Interviewer: What surface does this minibinder cover?

Designer: It lies across strands, loops and a short stretch of helix on the putative aminodeoxychorismate lyase of Schizosaccharomyces pombe, where arginines mingle with hydrophobic and polar side chains. Every structure and binding effect here is computed, not measured.

Interviewer: The target sequence is: MEESNLFETTLYDGELFLLPSHLQRMKASAKSLGYSWPGEQYIENKLREAVQDTSMARVRWELSKAGDVTVQIVPIQTLEKAPYTLILDKQPSSTEKNPSCINKMTNRAIYIEAMNRNDAQYSKAQDVLLYNHQGFVTEATIFNVAFHRNGQWITPSLKHGLLSGTMRKNLLENGSIHEDDKGLLQKDNLKNGEQVLLFNSFRKVCKGVLIIQPEKACELLKKKDSSEKLS

The starting binder, with 67 residues and three helices, is: PTLADLERMIAEMDRKIKAGTISEEEFRRMRAAFLRALRRVQGISEATRRDLLLQSELLQFAYEQRR

The two are predicted to dock like this:
């Protein structure tokens, strides 16, 4: 049974990164979905208590429909940077009206399915780039994304169905990225091997390379000698 | 434990995250078992050890982000 909680994740390194934006996003989702909202100060107090004895941590909290807040802390010493391989999805996804794409919810089925159909592995720093049925690029499974076009880094428009990421908002507000108002980011306008930016509030900004898999390459991998799997 | 054992453990955690059926308790147990095995493995380079640790951290990140 999948949980239907709202959740947020951020970095703590002496400060809770983008906390006001995280709280505002959770509050908006709670209002939209009919979740009981216990108040920003209540949540912030629980977060501060949880991190008081650590210098750096991944912080995750969940809000149940009844308004219960749980906090999970994973202390960390450093973040190892690994460039990502971003794999263009083999098929579109219906993200525009999916509550689990517009809200940060514990139901992740659409993203898990995208990873599986592309044989992507999180352990290898791989992610999958989704696009909707109209052909517009949306997001990766655990990141928002940006591409370089006409001298700027542009990010898919929210109207195409994607999470309004807290780091995405931060980068838009400080001018580091711009929204793709002209619809340039379509699956058919992408180039194999181009540079991408991937971002969320925990990893901030990561670099990656877009990979567009040819159909023949996928077939060759499927034909790889199955005797290597027998033991 | 062997290097192949560690690689198999990483692949299994990756597979279970992608299957969408792994509980927090199960993932924690599997990762803890992997980290214990990593400390005990012999005959691997320090570069290999760091890479395996990185793969484990990427899995933890992916599990927690489950957007």
């Amino acid at each position: 049974m999948e949980e239907s909680n709202l959740f947020e994740t951020t970095l703590y390194d002496g400060e809770l990164f983008l906390l006001p934006s995280h709280l505002q996003r959770m509050k908006a989702s709670a209002k939209s979905l009919g979740y009981s909202w216990p108040g920003e100060q209540y949540i912030e107090n629980k977060l501060r208590e949880a991190v008081q004895d650590t210098s750096m941590a991944r912080v995750r909290w969940e809000l149940s429909k009844a308004g219960d807040v749980t906090v999970q802390i994973v202390p960390i010493q450093t973040l190892e940077k690994a460039p990502y391989t971003l794999i263009l999805d083999k098929q579109p996804s219906s993200t525009e009206k999916n509550p689990s794409c517009i809200n940060k919810m514990t139901n992740r089925a659409i993203y898990i399915e995208a990873m599986n159909r592309n044989d992507a592995q999180y352990s290898k720093a791989q992610d999958v780039l989704l696009y909707n049925h109209q052909g517009f690029v949306t997001e990766a499974t655990i990141f928002n994304v940006a591409f370089h076009r006409n001298g700027q880094w542009i990010t898919p428009s929210l109207k195409h169905g994607l999470l309004s990421g807290t780091m995405r908002k931060n980068l838009l507000e400080n001018g580091s990225i711009h929204e793709d108002d002209k619809g340039l980011l379509q699956k058919d306008n992408l180039k194999n091997g181009e540079q991408v930016l991937l971002f969320n509030s925990f990893r901030k900004v990561c670099k990656g390379v877009l990979i567009i898999q040819p159909e023949k390459a996928c077939e060759l991998l499927k034909k790889k000698d199955s005797s290597e799997k027998l033991s | 434990p062997t290097l192949a054992d560690l690689e198999r453990m990483i692949a299994e955690m990756d597979r279970k995250i992608k299957a969408g059926t792994i509980s927090e308790e199960e993932f924690r147990r599997m990762r803890a078992a992997f980290l214990r095995a990593l400390r005990r493995v012999q005959g691997i380079s320090e570069a290999t050890r760091r890479d395996l640790l990185l793969q484990s951290e990427l899995l933890q990140f992916a599990y927690e982000q489950r957007r």

Each mutant is compared with the reference, the best design so far, and swaps are always in the binder. What happens with D14H and L59Q?

Designer: Asp14, in helix 1, hydrogen-bonds to target Tyr122 and Ser123, while Leu59, in helix 3, rests against that serine. Predicted affinity falls. The mutant has no reliable placement, so disruption at this target loop is only a guess.

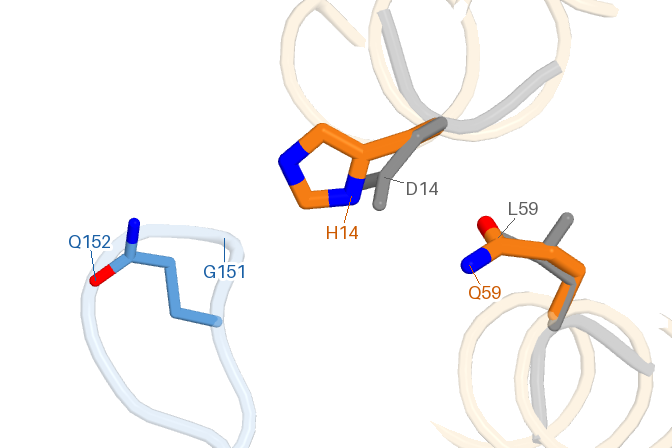
D14H and L59Q near target Gly151 and Gln152, with the old binder overlaid on the new pose, old side chains gray, new ones orange and target residues blue. Throughout, dashed lines are the polar contacts of just the one model drawn; the discussion ignores those that don't recur across predictions.

Interviewer: What about I10N?

Designer: Ile10, in helix 1, only grazes target Ser123. The swap is predicted to be harmful, and the binding position becomes uncertain. So faint a contact explains little, though isoleucine may support the binder's own fold.

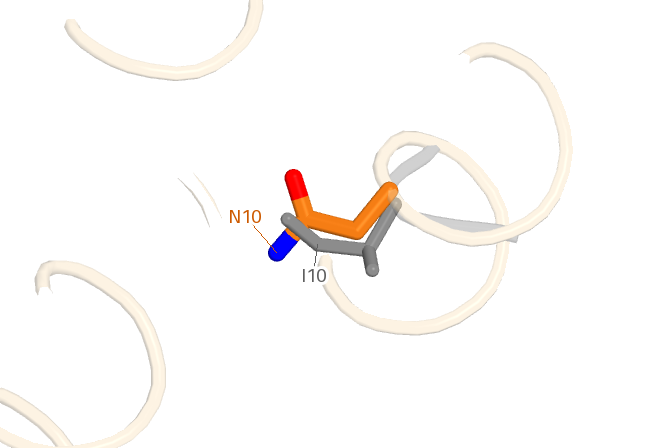
I10N, with the old binder overlaid on the new pose.

Interviewer: And A19M with A62M?

Designer: Ala19, in helix 1, brushes target Ile112 and Asn116, and Ala62, in helix 3, sits against target Tyr122. The pair gives a predicted loss. No dependable pose emerges, but methionine may be too bulky at one or both sites.

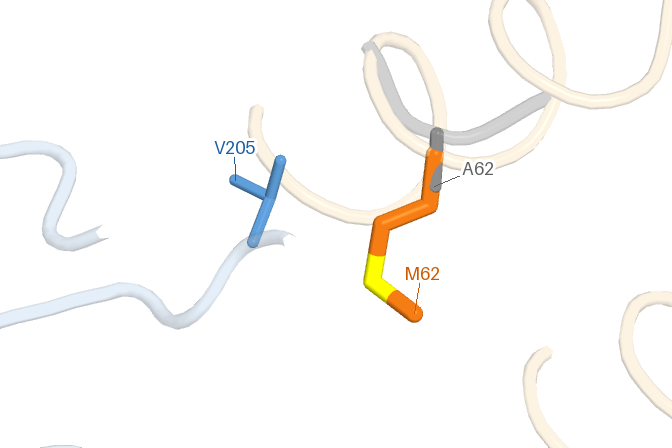
A62M near target Val205, with the old binder overlaid on the new pose.

Interviewer: How do D14T and R66W fare?

Designer: Asp14 holds the target's Tyr122 and Ser123, and Arg66, ending helix 3, lies against target Arg108. These swaps are predicted to destabilize the complex. The new geometry is unclear. Threonine might miss aspartate's hydrogen bonds, or tryptophan might fit poorly.

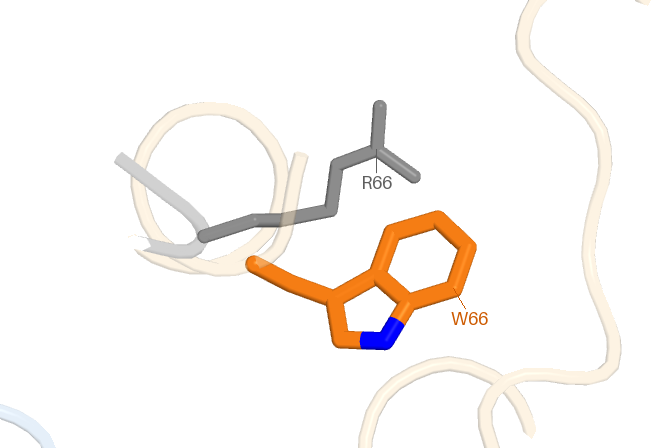
R66W, with the old binder superimposed on the new pose.

Interviewer: What do D14E and E64D do?

Designer: Asp14 has those same loop contacts, and Glu64, in helix 3, forms a salt bridge with target Arg58. Predicted affinity rises, making this the reference. Glu14 keeps the hydrogen bonds and adds packing against target Tyr122, while Asp64 keeps the bridge and adds a backbone hydrogen bond to target Thr9. Adjusting reach while preserving charge probably improves the fit, though neither swap can be credited alone.

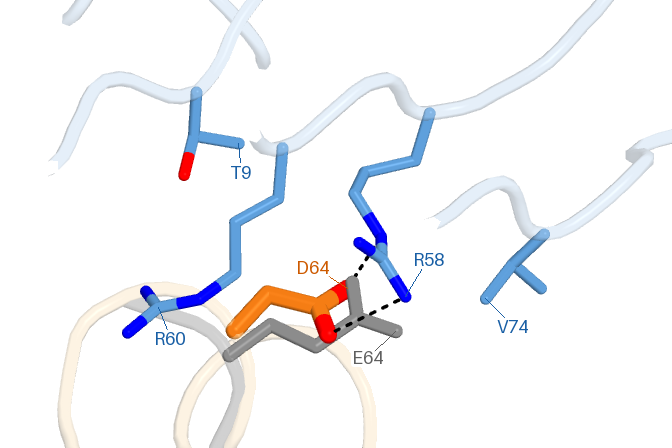
E64D with target Thr9, Arg58, Arg60 and Val74.

Interviewer: What about L58Q with R67E?

Designer: Leu58, in helix 3, covers target Ser123 and Ala125. The terminal Arg67 pairs with target Glu62, close to target Arg60. There is a large predicted loss, with no trustworthy pose. Weaker hydrophobic packing or an acid facing that glutamate could contribute.

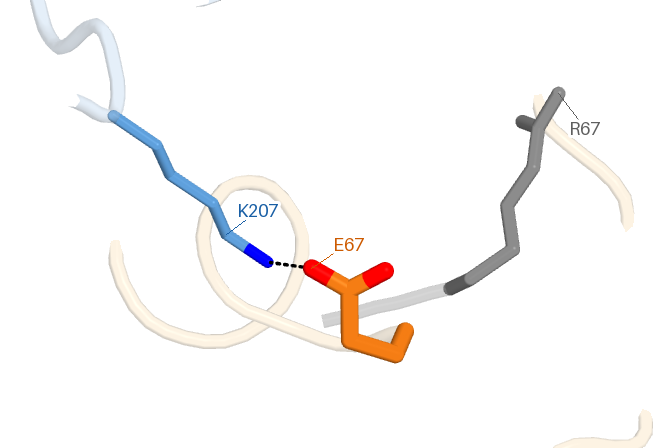
R67E near target Lys207, with the old binder overlaid on the new pose.

Interviewer: And R66L alone?

Designer: In the reference, Arg66 leans on target Arg108. Predicted affinity rises sharply, and this mutant becomes the reference. Leu66 retains that contact and also reaches target Tyr122 and Ile142. It probably helps by filling a hydrophobic patch while removing a positive charge from beside another.

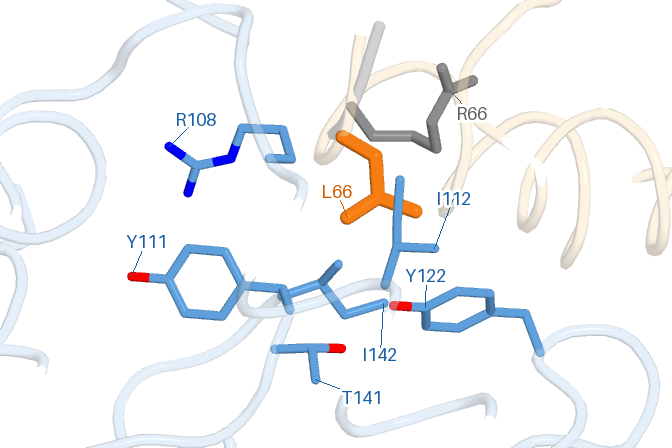
R66L among target Arg108, Tyr122 and Ile142.

Interviewer: How about E24P with R67F?

Designer: Glu24, in helix 2, touches target Gln72, and the backbone of Arg67 now hydrogen-bonds to target Arg60. Predicted affinity is essentially unchanged, so the reference stays. Phe67 keeps that bond and meets target Ile112, whereas Pro24 makes no lasting contact. Binder Phe61 loses some packing, so gains and losses may cancel.

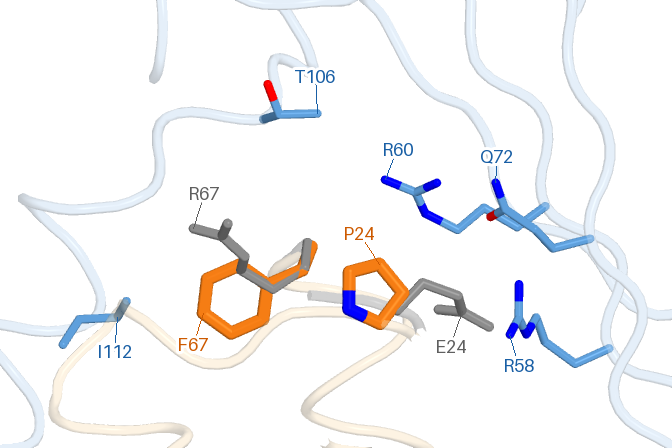
R67F and E24P with target Arg60, Gln72 and Ile112.

Interviewer: What does E24P do by itself?

Designer: It again replaces the glutamate beside target Gln72. The swap is predicted to be harmless, but offers no gain and is not kept. Pro24 has no steady partner, suggesting that the glutamine contact matters little.

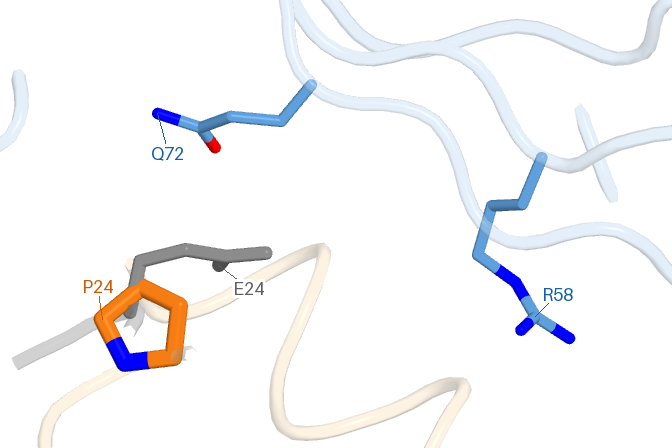
E24P with target Arg58 and Gln72.

Interviewer: And K18W with R31F?

Designer: Lys18, in helix 1, contacts target Asn116 and hydrogen-bonds to the backbone of target Ala120. Arg31, in helix 2, skims target Val74. Predicted affinity falls steeply. Trp18 lies against target Asn116 and Gln121 without the alanine bond, and Phe31 finds no stable partner. Aromatic bulk may disturb the binder's seating, but either swap could be responsible.

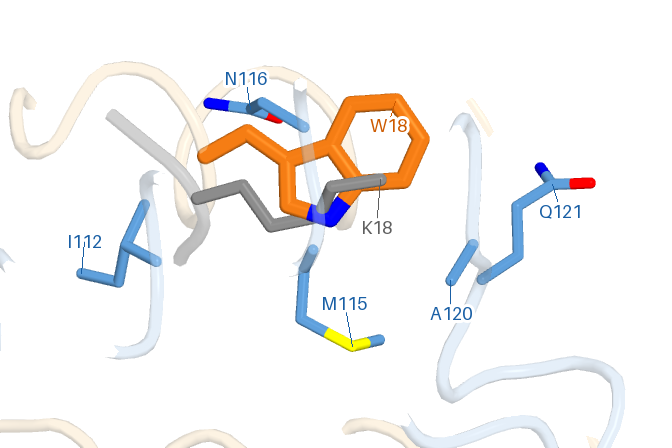
K18W with target Asn116, Ala120 and Gln121.

Interviewer: What comes of F61D with R67F?

Designer: Phe61, in helix 3, nestles among target Ile142, Phe143, Asn200, Phe202 and Arg203, while Arg67 bonds through its backbone to target Arg60. The pair is predicted to stabilize the complex greatly, and both swaps enter the reference. Asp61 forms salt bridges with target Arg58 and Arg203, and Phe67 meets target Ile112. Because R67F made little difference alongside the neutral E24P, aspartate probably supplies most of the gain. Even a well-packed aromatic can be worth less than an acid between two arginines.

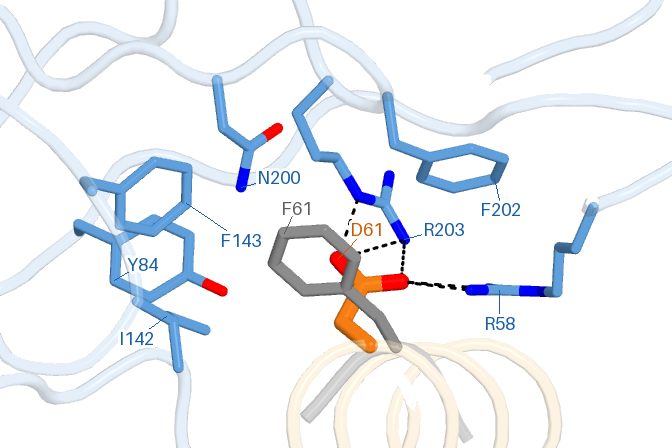
F61D among target Arg58, Ile142, Phe202 and Arg203.

Interviewer: How do Q55N and D61Q compare?

Designer: Gln55, in helix 3, touches target Ser123, and Asp61 bridges those arginines. The result is a predicted loss. Asn55 hydrogen-bonds to the serine's backbone and Gln61 to target Arg203, but both salt bridges at position 61 disappear. The missing charge is a likely cause, although this pair does not isolate it.

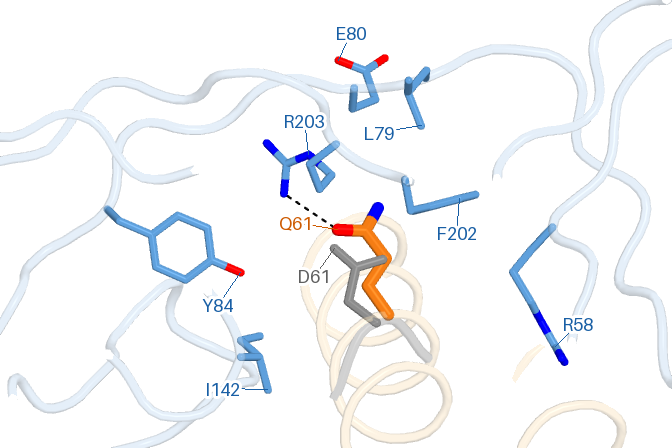
D61Q with target Arg58, Phe202 and Arg203.

Interviewer: What about K18N with L58R?

Designer: Lys18 contacts target Met115, Asn116 and Ala120, while Leu58 rests on target Tyr84, Ser123 and Ala125. Together the swaps are predicted to be harmful. Asn18 keeps only a backbone bond to target Asn116. The binder's new Arg58 bonds to the serine's backbone but leaves the tyrosine, so charge may suit this partly hydrophobic spot poorly.

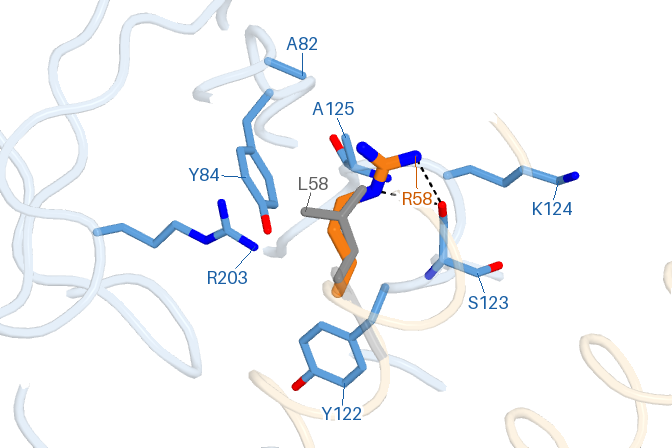
L58R with target Tyr84, Ser123, Ala125 and Arg203.

Interviewer: And K18N with R50K?

Designer: Lys18 has the same partners, and Arg50, in helix 3, forms a salt bridge with target Glu80. Predicted affinity holds about level, leaving the reference in place. Asn18 stays against target Asn116, while Lys50 has no persistent contact. That salt bridge appears dispensable.

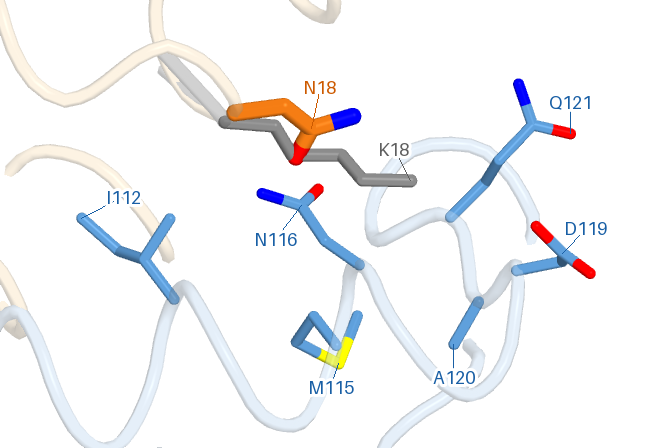
K18N with target Met115, Asn116 and Ala120.

Interviewer: What happens with L58F and Q65N?

Designer: Leu58 occupies the patch by target Tyr84. Gln65, in helix 3, hydrogen-bonds to target Lys104, touches target Ile142 and bonds through its backbone to target Arg108. There is no clear predicted gain or loss, and neither swap is kept. Asn65 preserves those contacts, and Phe58 adds target Arg203 to leucine's partners. Similar chemistry seems to do a similar job.

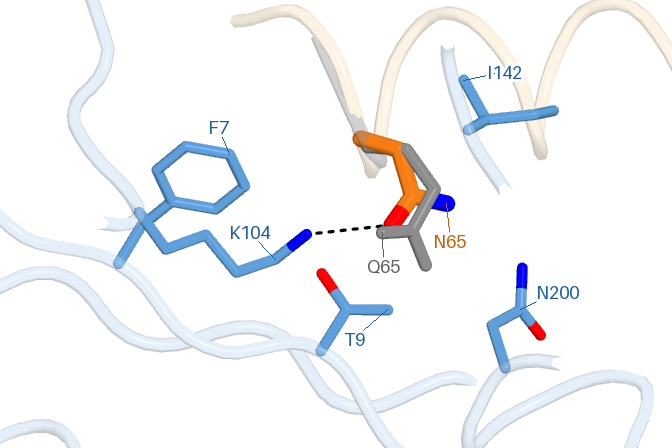
Q65N with target Thr9, Lys104 and Ile142.

Interviewer: How about K18S with Q65R?

Designer: Lys18 reaches target Met115, Asn116 and Ala120, and Gln65 bonds to target Lys104. Predicted affinity falls. Ser18 bonds only to the asparagine. Arg65 gains hydrogen bonds to target Thr9 and Asn200 but brings positive charge close to target Lys104. Repulsion there, serine's short reach, or both may outweigh the new bonds.

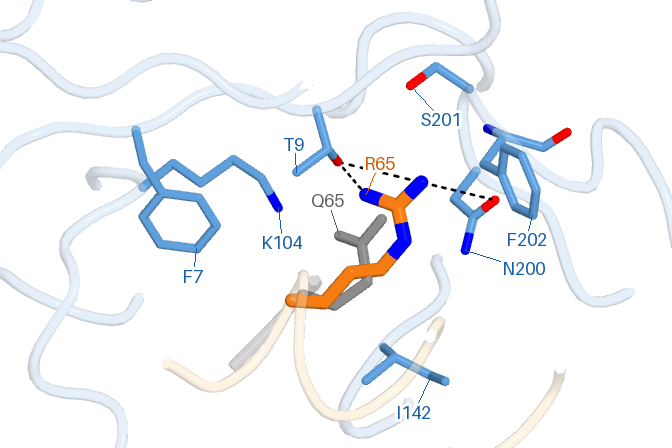
Q65R with target Thr9, Lys104 and Asn200.

Interviewer: What does K18N do alone?

Designer: It replaces the lysine spanning target Met115, Asn116 and Ala120. This is predicted to be harmless, with no advantage over the reference. Asn18 retains just the backbone bond to target Asn116, so lysine's side-chain contacts seem optional. That points to L58R as the likely cause of the predicted loss when the two are paired.

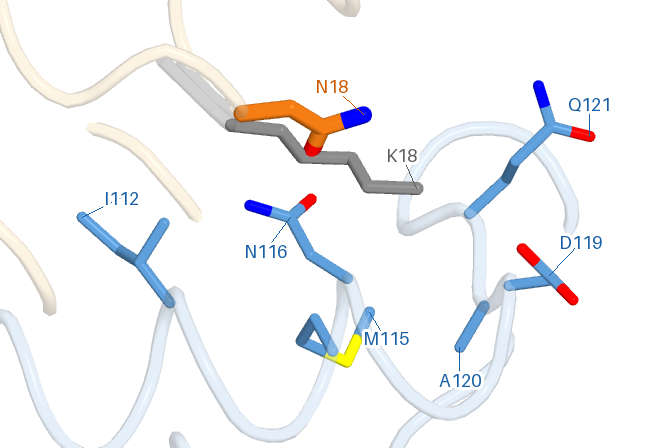
K18N beside target Ile112, Met115, Asn116 and Ala120.

Interviewer: And L58N with Q65Y?

Designer: Leu58 lies on target Tyr84, Ser123 and Ala125, and Gln65 contacts target Lys104, Arg108 and Ile142. Predicted affinity barely moves, and the reference stands. Asn58 contacts only the serine, while Tyr65 packs broadly and hydrogen-bonds to target Ser201 and the backbone of target Phe202. One swap may offset the other, or both may be tolerated.

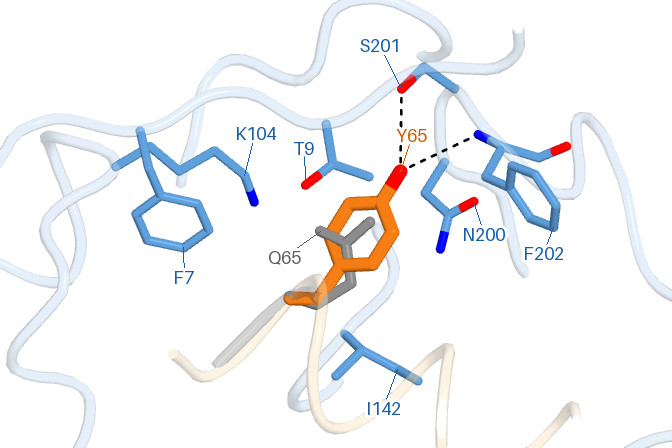
Q65Y with target Lys104, Ile142, Ser201 and Phe202.

Interviewer: What about Q65A?

Designer: This trims away the amide that bonds to target Lys104. Predicted affinity stays about the same, so the swap is not carried forward. Ala65 still touches target Ile142 and keeps the backbone bond to target Arg108, suggesting that the amide contributes little.

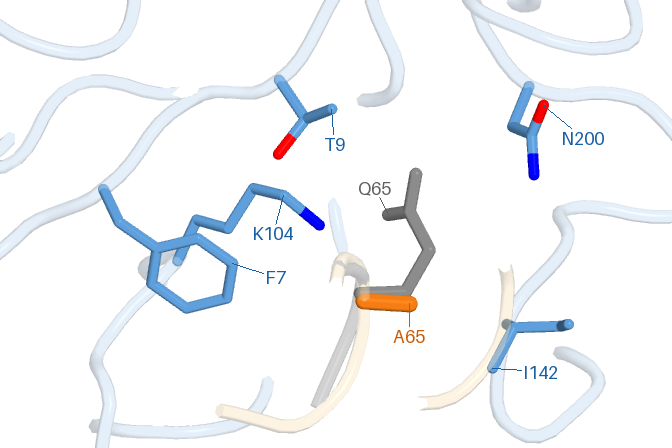
Q65A with target Thr9, Lys104 and Ile142.

Interviewer: Which design comes out best overall?

Designer: The one carrying D14E, F61D, E64D, R66L and R67F, with a large predicted gain over the start and a confidently modelled interface. Its sequence is: PTLADLERMIAEMERKIKAGTISEEEFRRMRAAFLRALRRVQGISEATRRDLLLQSELLQDAYDQLF

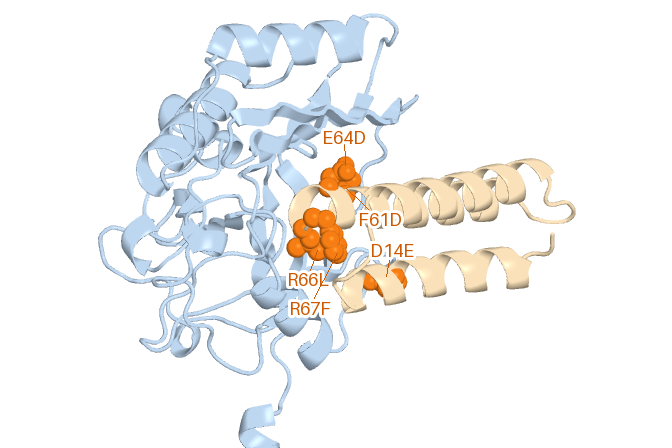
The whole final complex, with the target pale blue, the binder pale orange and side chains that differ from the start as orange spheres.

Interviewer: What does this target want from a binder?

Designer: The predictions favor acids on helix 3 facing the target's arginines: Asp61 between target Arg58 and Arg203, and Asp64 beside target Arg58. They also favor leucine at binder position 66, against target Tyr122 and Ile142, the one predicted gain traced directly to a single swap. On helix 1, Glu14 holds the target loop at Tyr122 and Ser123, though its benefit is seen only together with Asp64.

Binder positions 24, 50 and 67 look more permissive. Position 65 accepts several uncharged side chains, position 18 accepts asparagine, and position 58 accommodates leucine or phenylalanine, or asparagine when paired with Tyr65.

The predictions argue against arginine at binder positions 58 and 66, and against asparagine in place of Ile10. Less certainly, because the evidence comes from paired swaps, they discourage removing the acid at 14 or 61, adding bulk at 18 or 62, and placing arginine at 65 or glutamate at 67.